The target is an ArsR family transcriptional regulator from a Nitrososphaeria archaeon.

Target (residues unprefixed): MLENELIDRVADVLGALGNRTRLRIIKLIAETDRPLHIKALSRALKVRYSAIYRHVATLRKAGIVTVHEVGRSRVVALRHQKELDDLLKIATQFTK

Starting antibody Fv (heavy chain H:, light chain L:, each numbered sequentially): VH: EVKLEESGGGLVQPGGSMKLSCAASGFNFGGYQMDWVRQSPEKGLEWVAEIESEDNDYAIHYAESVKGRFTVSRDDSKSSVYLQMNSLRAEDTGIYYCSGRAFDYWGQGTLVTVSA VL: QVVLTQSPGIMSASPGEKVTITCSASSSVDFIYWFQQKPGTSPKLWIYSTSKLASGVPARFRGSGSGTSYSLTISRMEAEDAATYYCQQFDDDEYTFGGGTKLEIK

Backbone model:
Amino acid sequence: MLENELIDRVADVLGALGNRTRLRIIKLIAETDRPLHIKALSRALKVRYSAIYRHVATLRKAGIVTVHEVGRSRVVALRHQKELDDLLKIATQFTK
Amino acid sequence: EVKLEESGGGLVQPGGSMKLSCAASGFNFGGYQMDWVRQSPEKGLEWVAEIESEDNDYAIHYAESVKGRFTVSRDDSKSSVYLQMNSLRAEDTGIYYCSGRAFDYWGQGTLVTVSA
Amino acid sequence: QVVLTQSPGIMSASPGEKVTITCSASSSVDFIYWFQQKPGTSPKLWIYSTSKLASGVPARFRGSGSGTSYSLTISRMEAEDAATYYCQQFDDDEYTFGGGTKLEIK
């Protein structure tokens, strides 16, 4: 079961995932199978750029995504895609 | 079945005020943004205002043409969104639609006529 | 602000005829959404993310395009397809709509 010294870090990870927009960002990057620009996420999800920017910052701080500068743009990639996919699959069992 | 039902439209004089309401059912209202869109013969479809869900910090945005005059709000416990319109002008005349989940769902519209 | 220009403004088509409606953007966009509106009713989401059909939309409809040039195509016109079609985009935190194309049955 969860060790006491990991409670805060695990809570940050799960808190970052506990948001519909952040889950949609993760899903879109995973389905596209390549890093995506913040502006592309904004356009595809119909969510304001500033909101996507803040969500990406939350996901990055929690260690779920990485942000890279490519030219004049920032692209977002999943950091632990296999582990994240496994976690989310387990979570769907609780929706039954 | 998703339902969005606008109410509160009617005739108002320039400079007047009016409040529109939209009651929603059939989807997880609190989880999605809600928008107001208006339609007139001369300008067609025009986005007016947006209020986001809690997941996006209830962020509010307005079209430049209505900033400072219109106020959008929501009450998730009543599955309702509102549009307070002040300092109305003739060019605000149109059918006002409530839209849910980023334009996936539209109500039937309520007519607002701004005329002397 | 991105301006969407639809062409033609009005057109007629006979049953079975192929129909193409265009949507031109003043600057490059990533996605175009299409809405169908029949007289006396509200718009309905018809095509999303450029090419994906909304639920209940007949397979004879197709969306395509990229950059600044997008289209909605009906492979074989049917009477129920008579309506006004609007394109929409979201860029720079603004939603803009095209002026509409009124499609009539001959």
């Amino acid at each position: 079961m969860l060790e006491n010294e990991l409670i805060d870090r695990v809570a940050d990870v799960l808190g970052a995932l506990g948001n519909r927009t952040r889950l949609r960002i993760i899903k879109l990057i995973a389905e596209t199978d390549r890093p995506l620009h913040i502006k592309a996420l904004s356009r595809a999800l119909k969510v304001r750029y500033s909101a996507i920017y803040r969500h990406v910052a939350t996901l990055r701080k929690a260690g779920i995504v990485t942000v890279h500068e490519v030219g004049r743009s920032r692209v977002v990639a999943l950091r632990h895609q296999k582990e994240l996919d496994d976690l989310l699959k387990i979570a769907t069992q609780f929706t039954k | 079945e998703v339902k969005l039902e606008e109410s509160g439209g009617g005739l108002v004089q320039p400079g007047g005020s009016m409040k529109l309401s939209c009651a929603a059912s059939g989807f997880n209202f609190g989880g999605y943004q809600m928008d107001w869109v208006r339609q007139s013969p001369e300008k067609g479809l025009e986005w007016v205002a947006e209020i986001e869900s809690e997941d996006n910090d209830y962020a509010i945005h307005y079209a430049e043409s209505v900033k400072g005059r219109f106020t959008v709000s929501r009450d998730d416990s009543k599955s309702s969104v509102y549009l307070q319109m002040n300092s109305l002008r003739a060019e605000d005349t149109g059918i006002y639609y409530c839209s849910g989940r980023a334009f996936d769902y539209w109500g039937q519209g309520t007519l607002v006529t701004v005329s002397a | 602000q991105v301006v969407l220009t639809q062409s033609p403004g009005i057109m007629s088509a006979s049953p079975g005829e192929k129909v193409t409606i265009t949507c031109s953007a003043s600057s490059s966009v990533d996605f175009i959404y299409w809405f169908q509106q029949k007289p006396g009713t509200s718009p309905k989401l018809w095509i999303y993310s450029t090419s994906k059909l909304a639920s209940g939309v007949p397979a004879r409809f197709r969306g395509s395009g990229s950059g600044t040039s997008y289209s909605l195509t009906i492979s074989r016109m049917e009477a129920e397809d008579a309506a006004t079609y609007y394109c929409q985009q979201f860029d720079d935190d603004e939603y803009t709509f095209g002026g509409g194309t009124k499609l009539e049955i001959k």

All structures here are computed, and each binding outcome is a prediction drawn from them, not a measurement.

## Round 1: H:D55Q

H:D55Q, in CDR-H2, is predicted to bind far worse than the starting design. The aspartate forms a salt bridge with R20, lies against N19 and R20, and hydrogen-bonds to N19 and the R20 backbone. Its own backbone bonds to N19 and H55. With glutamine, the complex cannot be modelled reliably. A longer, neutral side chain probably cannot sustain this compact network.

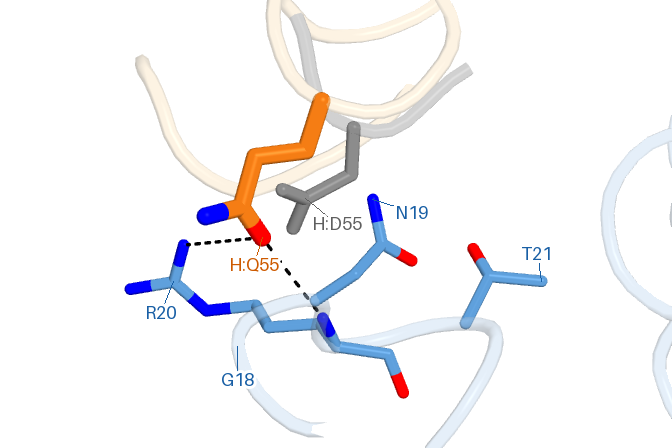
H:D55Q near G18, N19, R20 and T21, with the old side chain gray, the new one orange and target residues blue. Here and below, any dashes link polar atoms that lie close in one sampled model; the text counts only contacts that most of the models share.

## Round 2: L:F90E

Predicted binding is weaker with L:F90E, in CDR-L3. The phenylalanine rests against S42, K46, V47 and R48, whereas glutamate keeps no stable contact. Packing of L:D30 on R43 and L:Y33 on K46 also disappears, and new contacts, including an H:D104 salt bridge to K46, do not compensate. Another carboxylate may be unwelcome beside three consecutive binder aspartates, even facing a basic target.

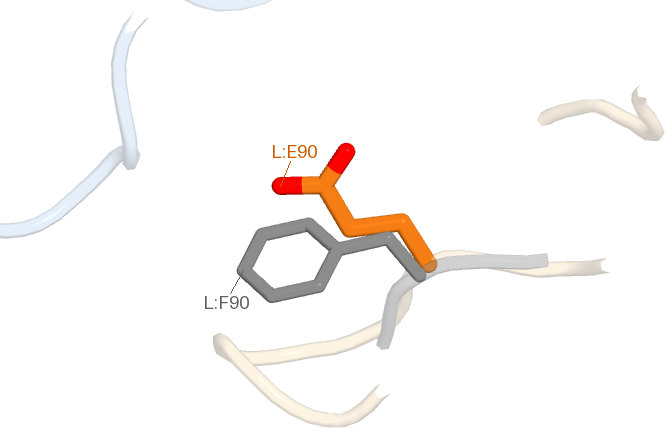
L:F90E, with the old binder superimposed on the new pose and no target residue near enough to draw.

## Round 3: H:G31S, H:D55A and H:D57N

Together, H:G31S, H:D55A and H:D57N are strongly disfavored by the calculation. H:G31, in CDR-H1, only grazes R20, but the two CDR-H2 aspartates form salt bridges with R20 and R54. The variant removes both charges and has no dependable pose. Round 1 makes H:D55A a likely contributor, although the three effects cannot be separated.

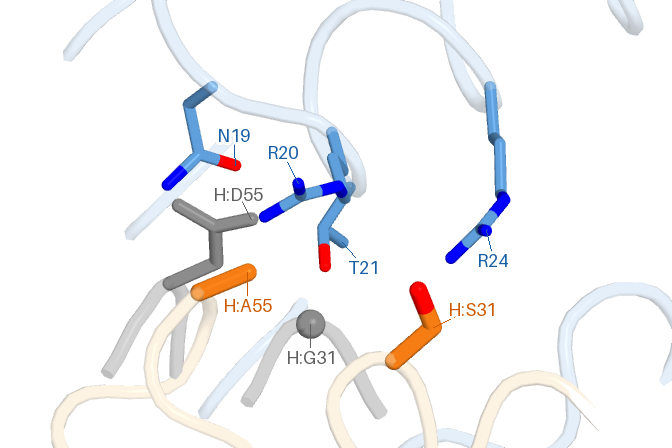
H:D55A and H:G31S with N19, R20, T21 and R24.

## Round 4: L:Y33V

The CDR-L1 mutation L:Y33V ranks lower than the running best, still the starting design. Tyrosine packs against K46, while valine makes no lasting contact. An aromatic ring offers a broad surface for lysine's long side chain, and valine is presumably too short to reach it.

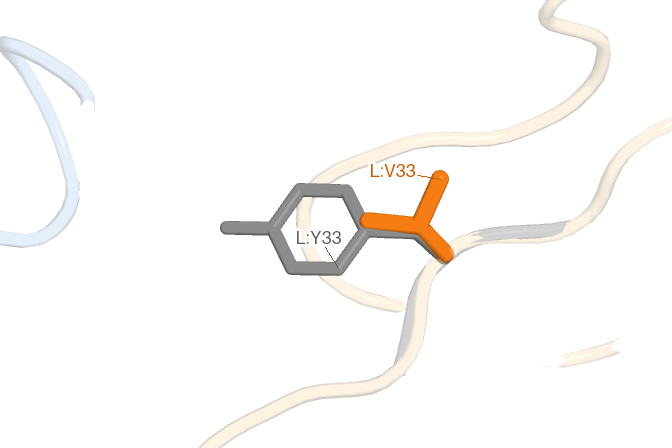
L:Y33V, with the old binder overlaid on the new pose and no target residue within drawing range.

## Round 5: H:D55Y

Predicted affinity decreases sharply with H:D55Y. As with glutamine, no trustworthy arrangement replaces the aspartate's network around N19 and R20. Tyrosine can hydrogen-bond, but its hydroxyl is uncharged and sits beyond a bulky ring, probably a poor match for a site suited to a short anion.

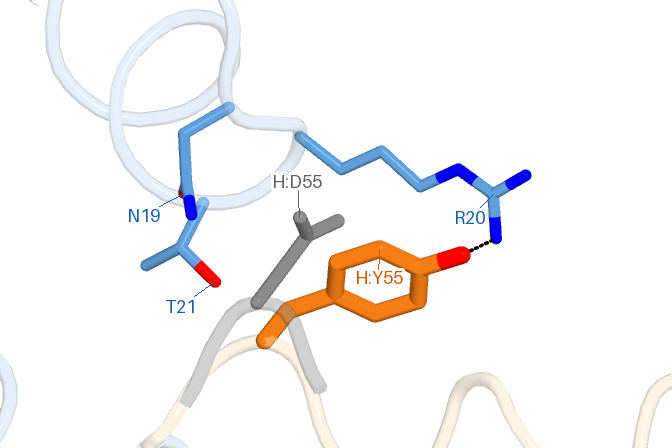
H:D55Y beside N19, R20 and T21.

## Round 6: H:D55L, L:F90W and L:D93E

The combination of H:D55L, L:F90W and L:D93E ranks far lower. Leucine removes the charge facing R20, and tryptophan enlarges the ring beside K46. Glutamate lengthens a CDR-L3 residue that contacts R48 and bonds to the Y49 backbone. The resulting pose is too uncertain to interpret. Losing H:D55 could suffice, so the round says little about either light-chain mutation.

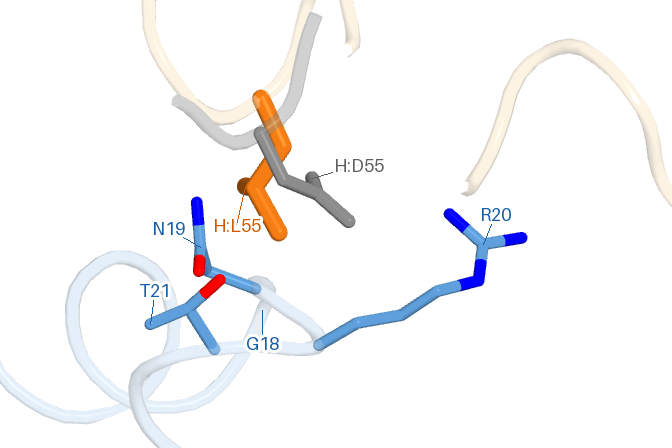
H:D55L with G18, N19, R20 and T21, the variant superimposed on the earlier design's pose.

## Round 7: H:Q33R

H:Q33R, in CDR-H1, is predicted to bind better and becomes the running best. Glutamine only brushes K46, whereas arginine hydrogen-bonds to its backbone. The longer side chain probably brings a donor within reach of the carbonyl in this target loop. A positive residue can thus suit a basic surface when it finds a specific acceptor.

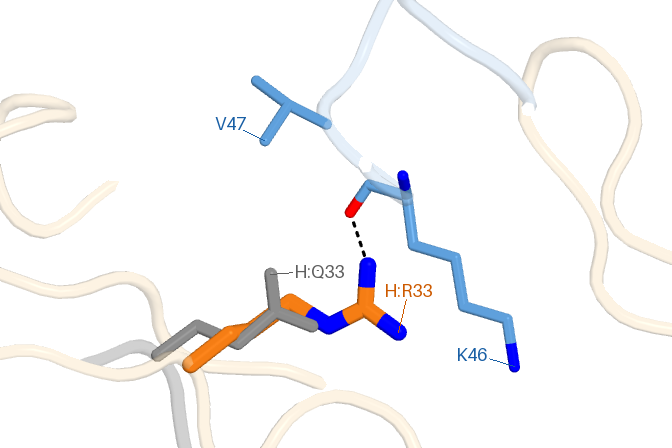
H:Q33R next to K46 and V47.

## Round 8: H:N56E

With H:N56E, in CDR-H2, predicted binding is much weaker. Like asparagine, glutamate hydrogen-bonds to T21 and H55, and it adds packing against H55. Its neighbors fare worse: H:D55 loses packing and a hydrogen bond with N19, and H:D57 loses its salt bridge to R54. A longer acid between two aspartates may disturb the loop, outweighing new light-chain packing on K46 and R48.

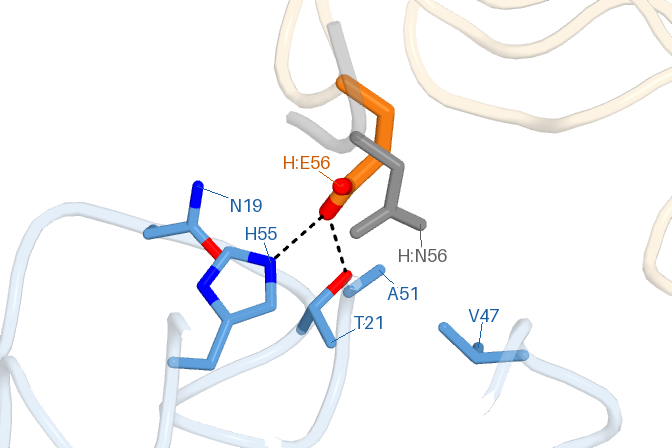
H:N56E among N19, T21, V47, A51 and H55.

## Round 9: H:D57W

The calculation favors H:D57W, which joins H:Q33R in the running best. The aspartate's salt bridge with R54 gives way to tryptophan packing across A51, R54 and H55 on a target helix. L:D91 also loses its salt bridge to K39. Covering this patch with a broad ring appears to be worth more than the two ion pairs, which may be weakened by exposure to water.

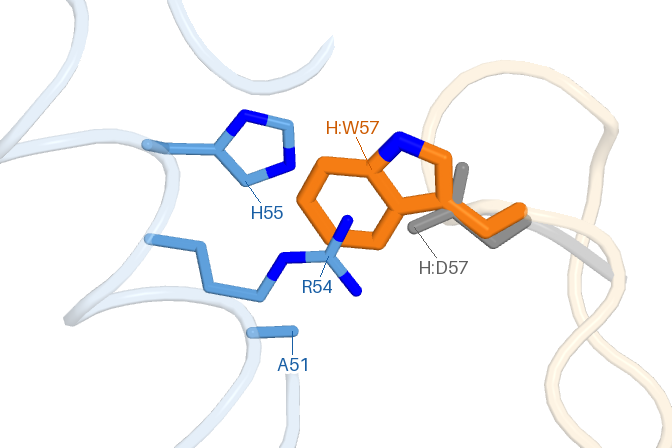
H:D57W against A51, R54 and H55.

## Round 10: H:N56I

H:N56I is predicted to bind far worse than the running best. Isoleucine packs against T21 and V47 but cannot make asparagine's hydrogen bonds to T21 and H55. New contact between H:Y32 and R24 does not offset the change. Taken with round 8, this suggests that the position needs a side chain that is polar, yet also compact and neutral.

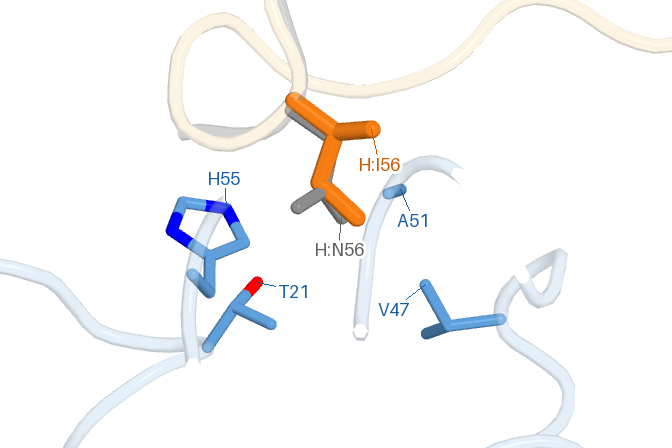
H:N56I with T21, V47, A51 and H55.

## Round 11: H:W57Y

Predicted affinity is essentially unchanged by H:W57Y, and tryptophan stays. Tyrosine covers the same three residues, A51, R54 and H55, and adds a hydrogen bond to H55. Elsewhere, H:N56 gains packing on T21 and V47, while L:D93 loses its bond to the Y49 backbone. The shared aromatic surface seems to matter more than the choice of ring.

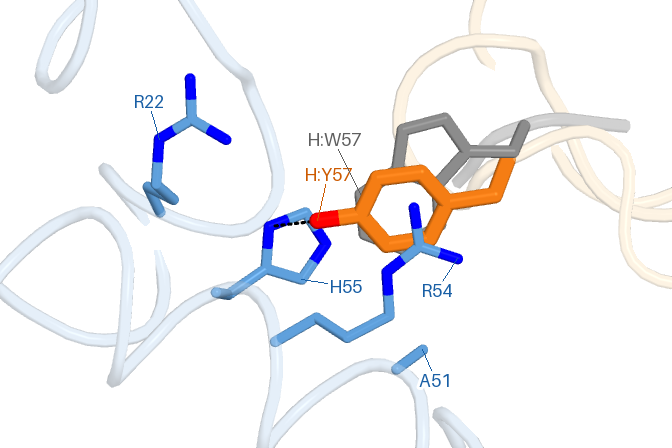
H:W57Y near R22, A51, R54 and H55.

## Round 12: L:F90T

L:F90T ranks about level with the running best and is not retained. Phenylalanine now lies against R43 and K46, and threonine holds neither. The L:Q88 bond to K46, the L:D92 salt bridge to K39 and L:F31 packing on A44 are lost. In exchange, H:D104 pairs with K46, and L:D93 and L:Y95 gain polar contacts with R48. The ring is evidently dispensable in this background, so its loss alone may not explain round 2.

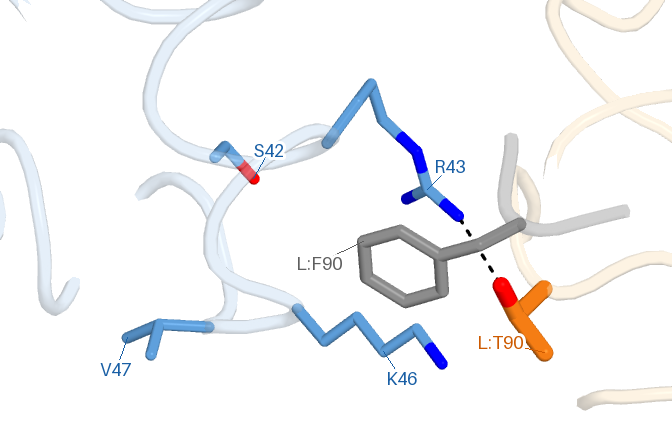
L:F90T with S42, R43, K46 and V47.

## Round 13: L:F31L

With L:F31L, in CDR-L1, predicted binding is about the same, and the running best stands. Phenylalanine packs against R43 and A44, which leucine only skims. That packing apparently contributes little.

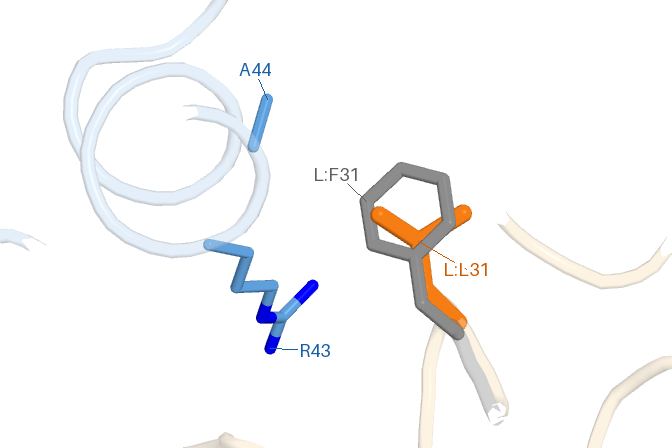
L:F31L beside R43 and A44.

## Round 14: L:D30S

The calculation is indifferent to L:D30S, also in CDR-L1, so aspartate remains. Serine still lies against R43 and replaces the salt bridge with a hydrogen bond. Nearby, L:D91 gains packing on R43, and L:D93 and L:Y95 gain bonds to R48, while L:F31, L:Q88 and L:F90 each lose a contact. A small polar residue seems sufficient here.

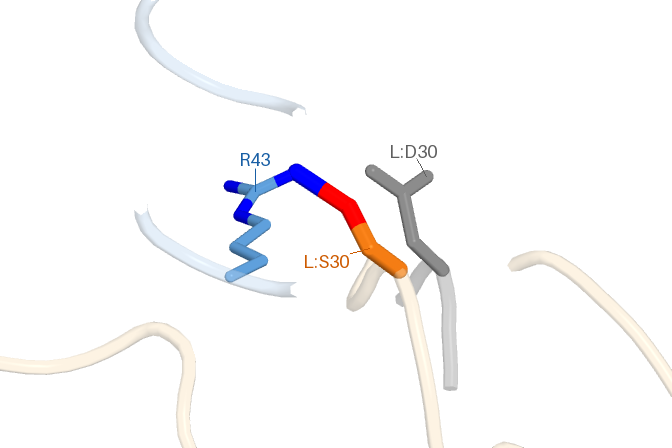
L:D30S next to R43.

## Round 15: H:R101S, L:F90Q and L:D93Y

Predicted affinity increases with H:R101S, L:F90Q and L:D93Y, and all three enter the running best. Position H:101, in CDR-H3, has no stable target contact before or after, though serine removes a positive charge from a binder facing a basic surface. L:Q90 gives up phenylalanine's packing on R43 and scarcely reaches K46. L:Y93 keeps its backbone hydrogen bond and packing with R48 but loses the bond to Y49.

Around them, L:Y95 now packs and hydrogen-bonds with R48, and L:D91 packs on R43, while L:D30, L:F31 and L:Q88 each shed a contact. Two tyrosines beside R48 could explain the gain, but no single mutation can be credited.

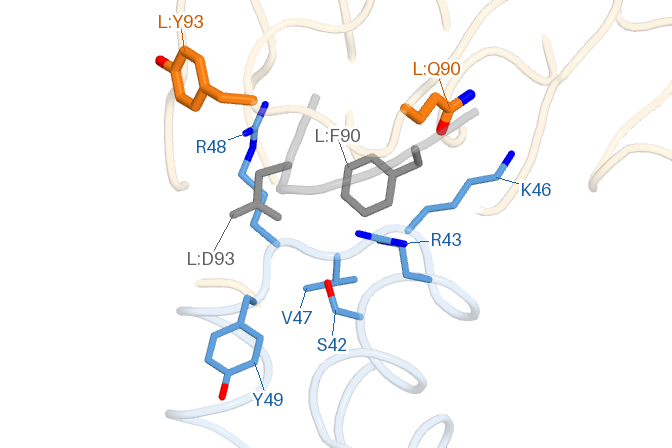
L:D93Y and L:F90Q with S42, R43, K46, V47, R48 and Y49.

## Round 16: H:G31K

H:G31K is disfavored by the calculation and is dropped. Glycine lightly touches R20 and R24, whereas lysine packs against R20. L:D30 regains packing on R43, but the framework residue H:H61 loses a hydrogen bond to R48. Placing a positive charge near two arginines plausibly costs more than the added contact returns.

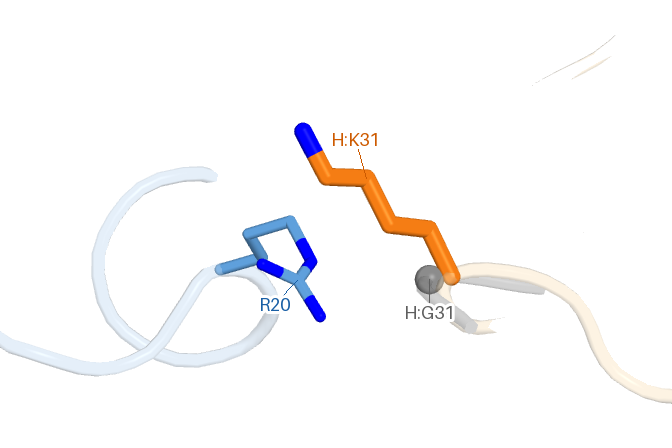
H:G31K beside R20.

## Final design and target preferences

The best design overall comes from round 15 and carries H:Q33R, H:D57W, H:R101S, L:F90Q and L:D93Y. It is predicted to bind far better than the starting design, with a confidently modelled interface.

Final sequence: VH: EVKLEESGGGLVQPGGSMKLSCAASGFNFGGYRMDWVRQSPEKGLEWVAEIESEDNWYAIHYAESVKGRFTVSRDDSKSSVYLQMNSLRAEDTGIYYCSGSAFDYWGQGTLVTVSA VL: QVVLTQSPGIMSASPGEKVTITCSASSSVDFIYWFQQKPGTSPKLWIYSTSKLASGVPARFRGSGSGTSYSLTISRMEAEDAATYYCQQQDDYEYTFGGGTKLEIK

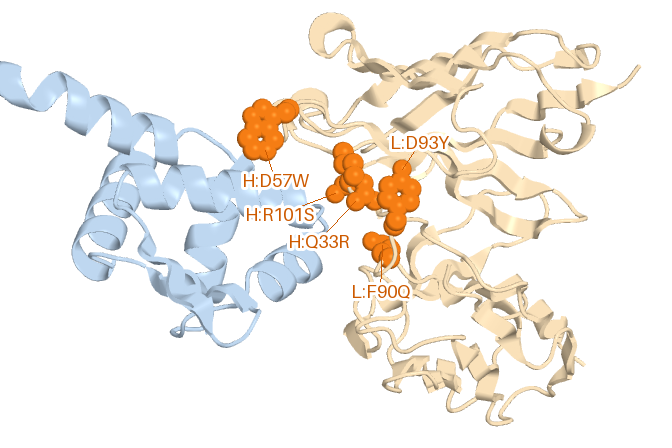
The final complex, with the target pale blue, the binder pale orange and side chains that differ from the start as orange spheres.

The predictions favor a CDR-H2 built on a short acid at H:55 for N19 and R20, a neutral amide at H:56 for T21 and H55, and an aromatic ring at H:57 across A51, R54 and H55. Around K46, they favor arginine at H:33 to reach the backbone and tyrosine at L:33 to support the side chain. R48 is held by H:E50, H:H61, L:Y93 and L:Y95, although none is tested alone. The R43 side is more forgiving, accepting serine at L:30 or leucine at L:31, and L:90 tolerates a neutral polar residue.

The main change to avoid is replacing H:D55, since every variant lacking it loses a reliable pose. The predictions also disfavor glutamate or isoleucine at H:56, valine at L:33, glutamate at L:90 and lysine at H:31. Although this surface is basic, both added acids weaken predicted binding, so the placement and shape of a side chain appear to matter more than opposite charge alone.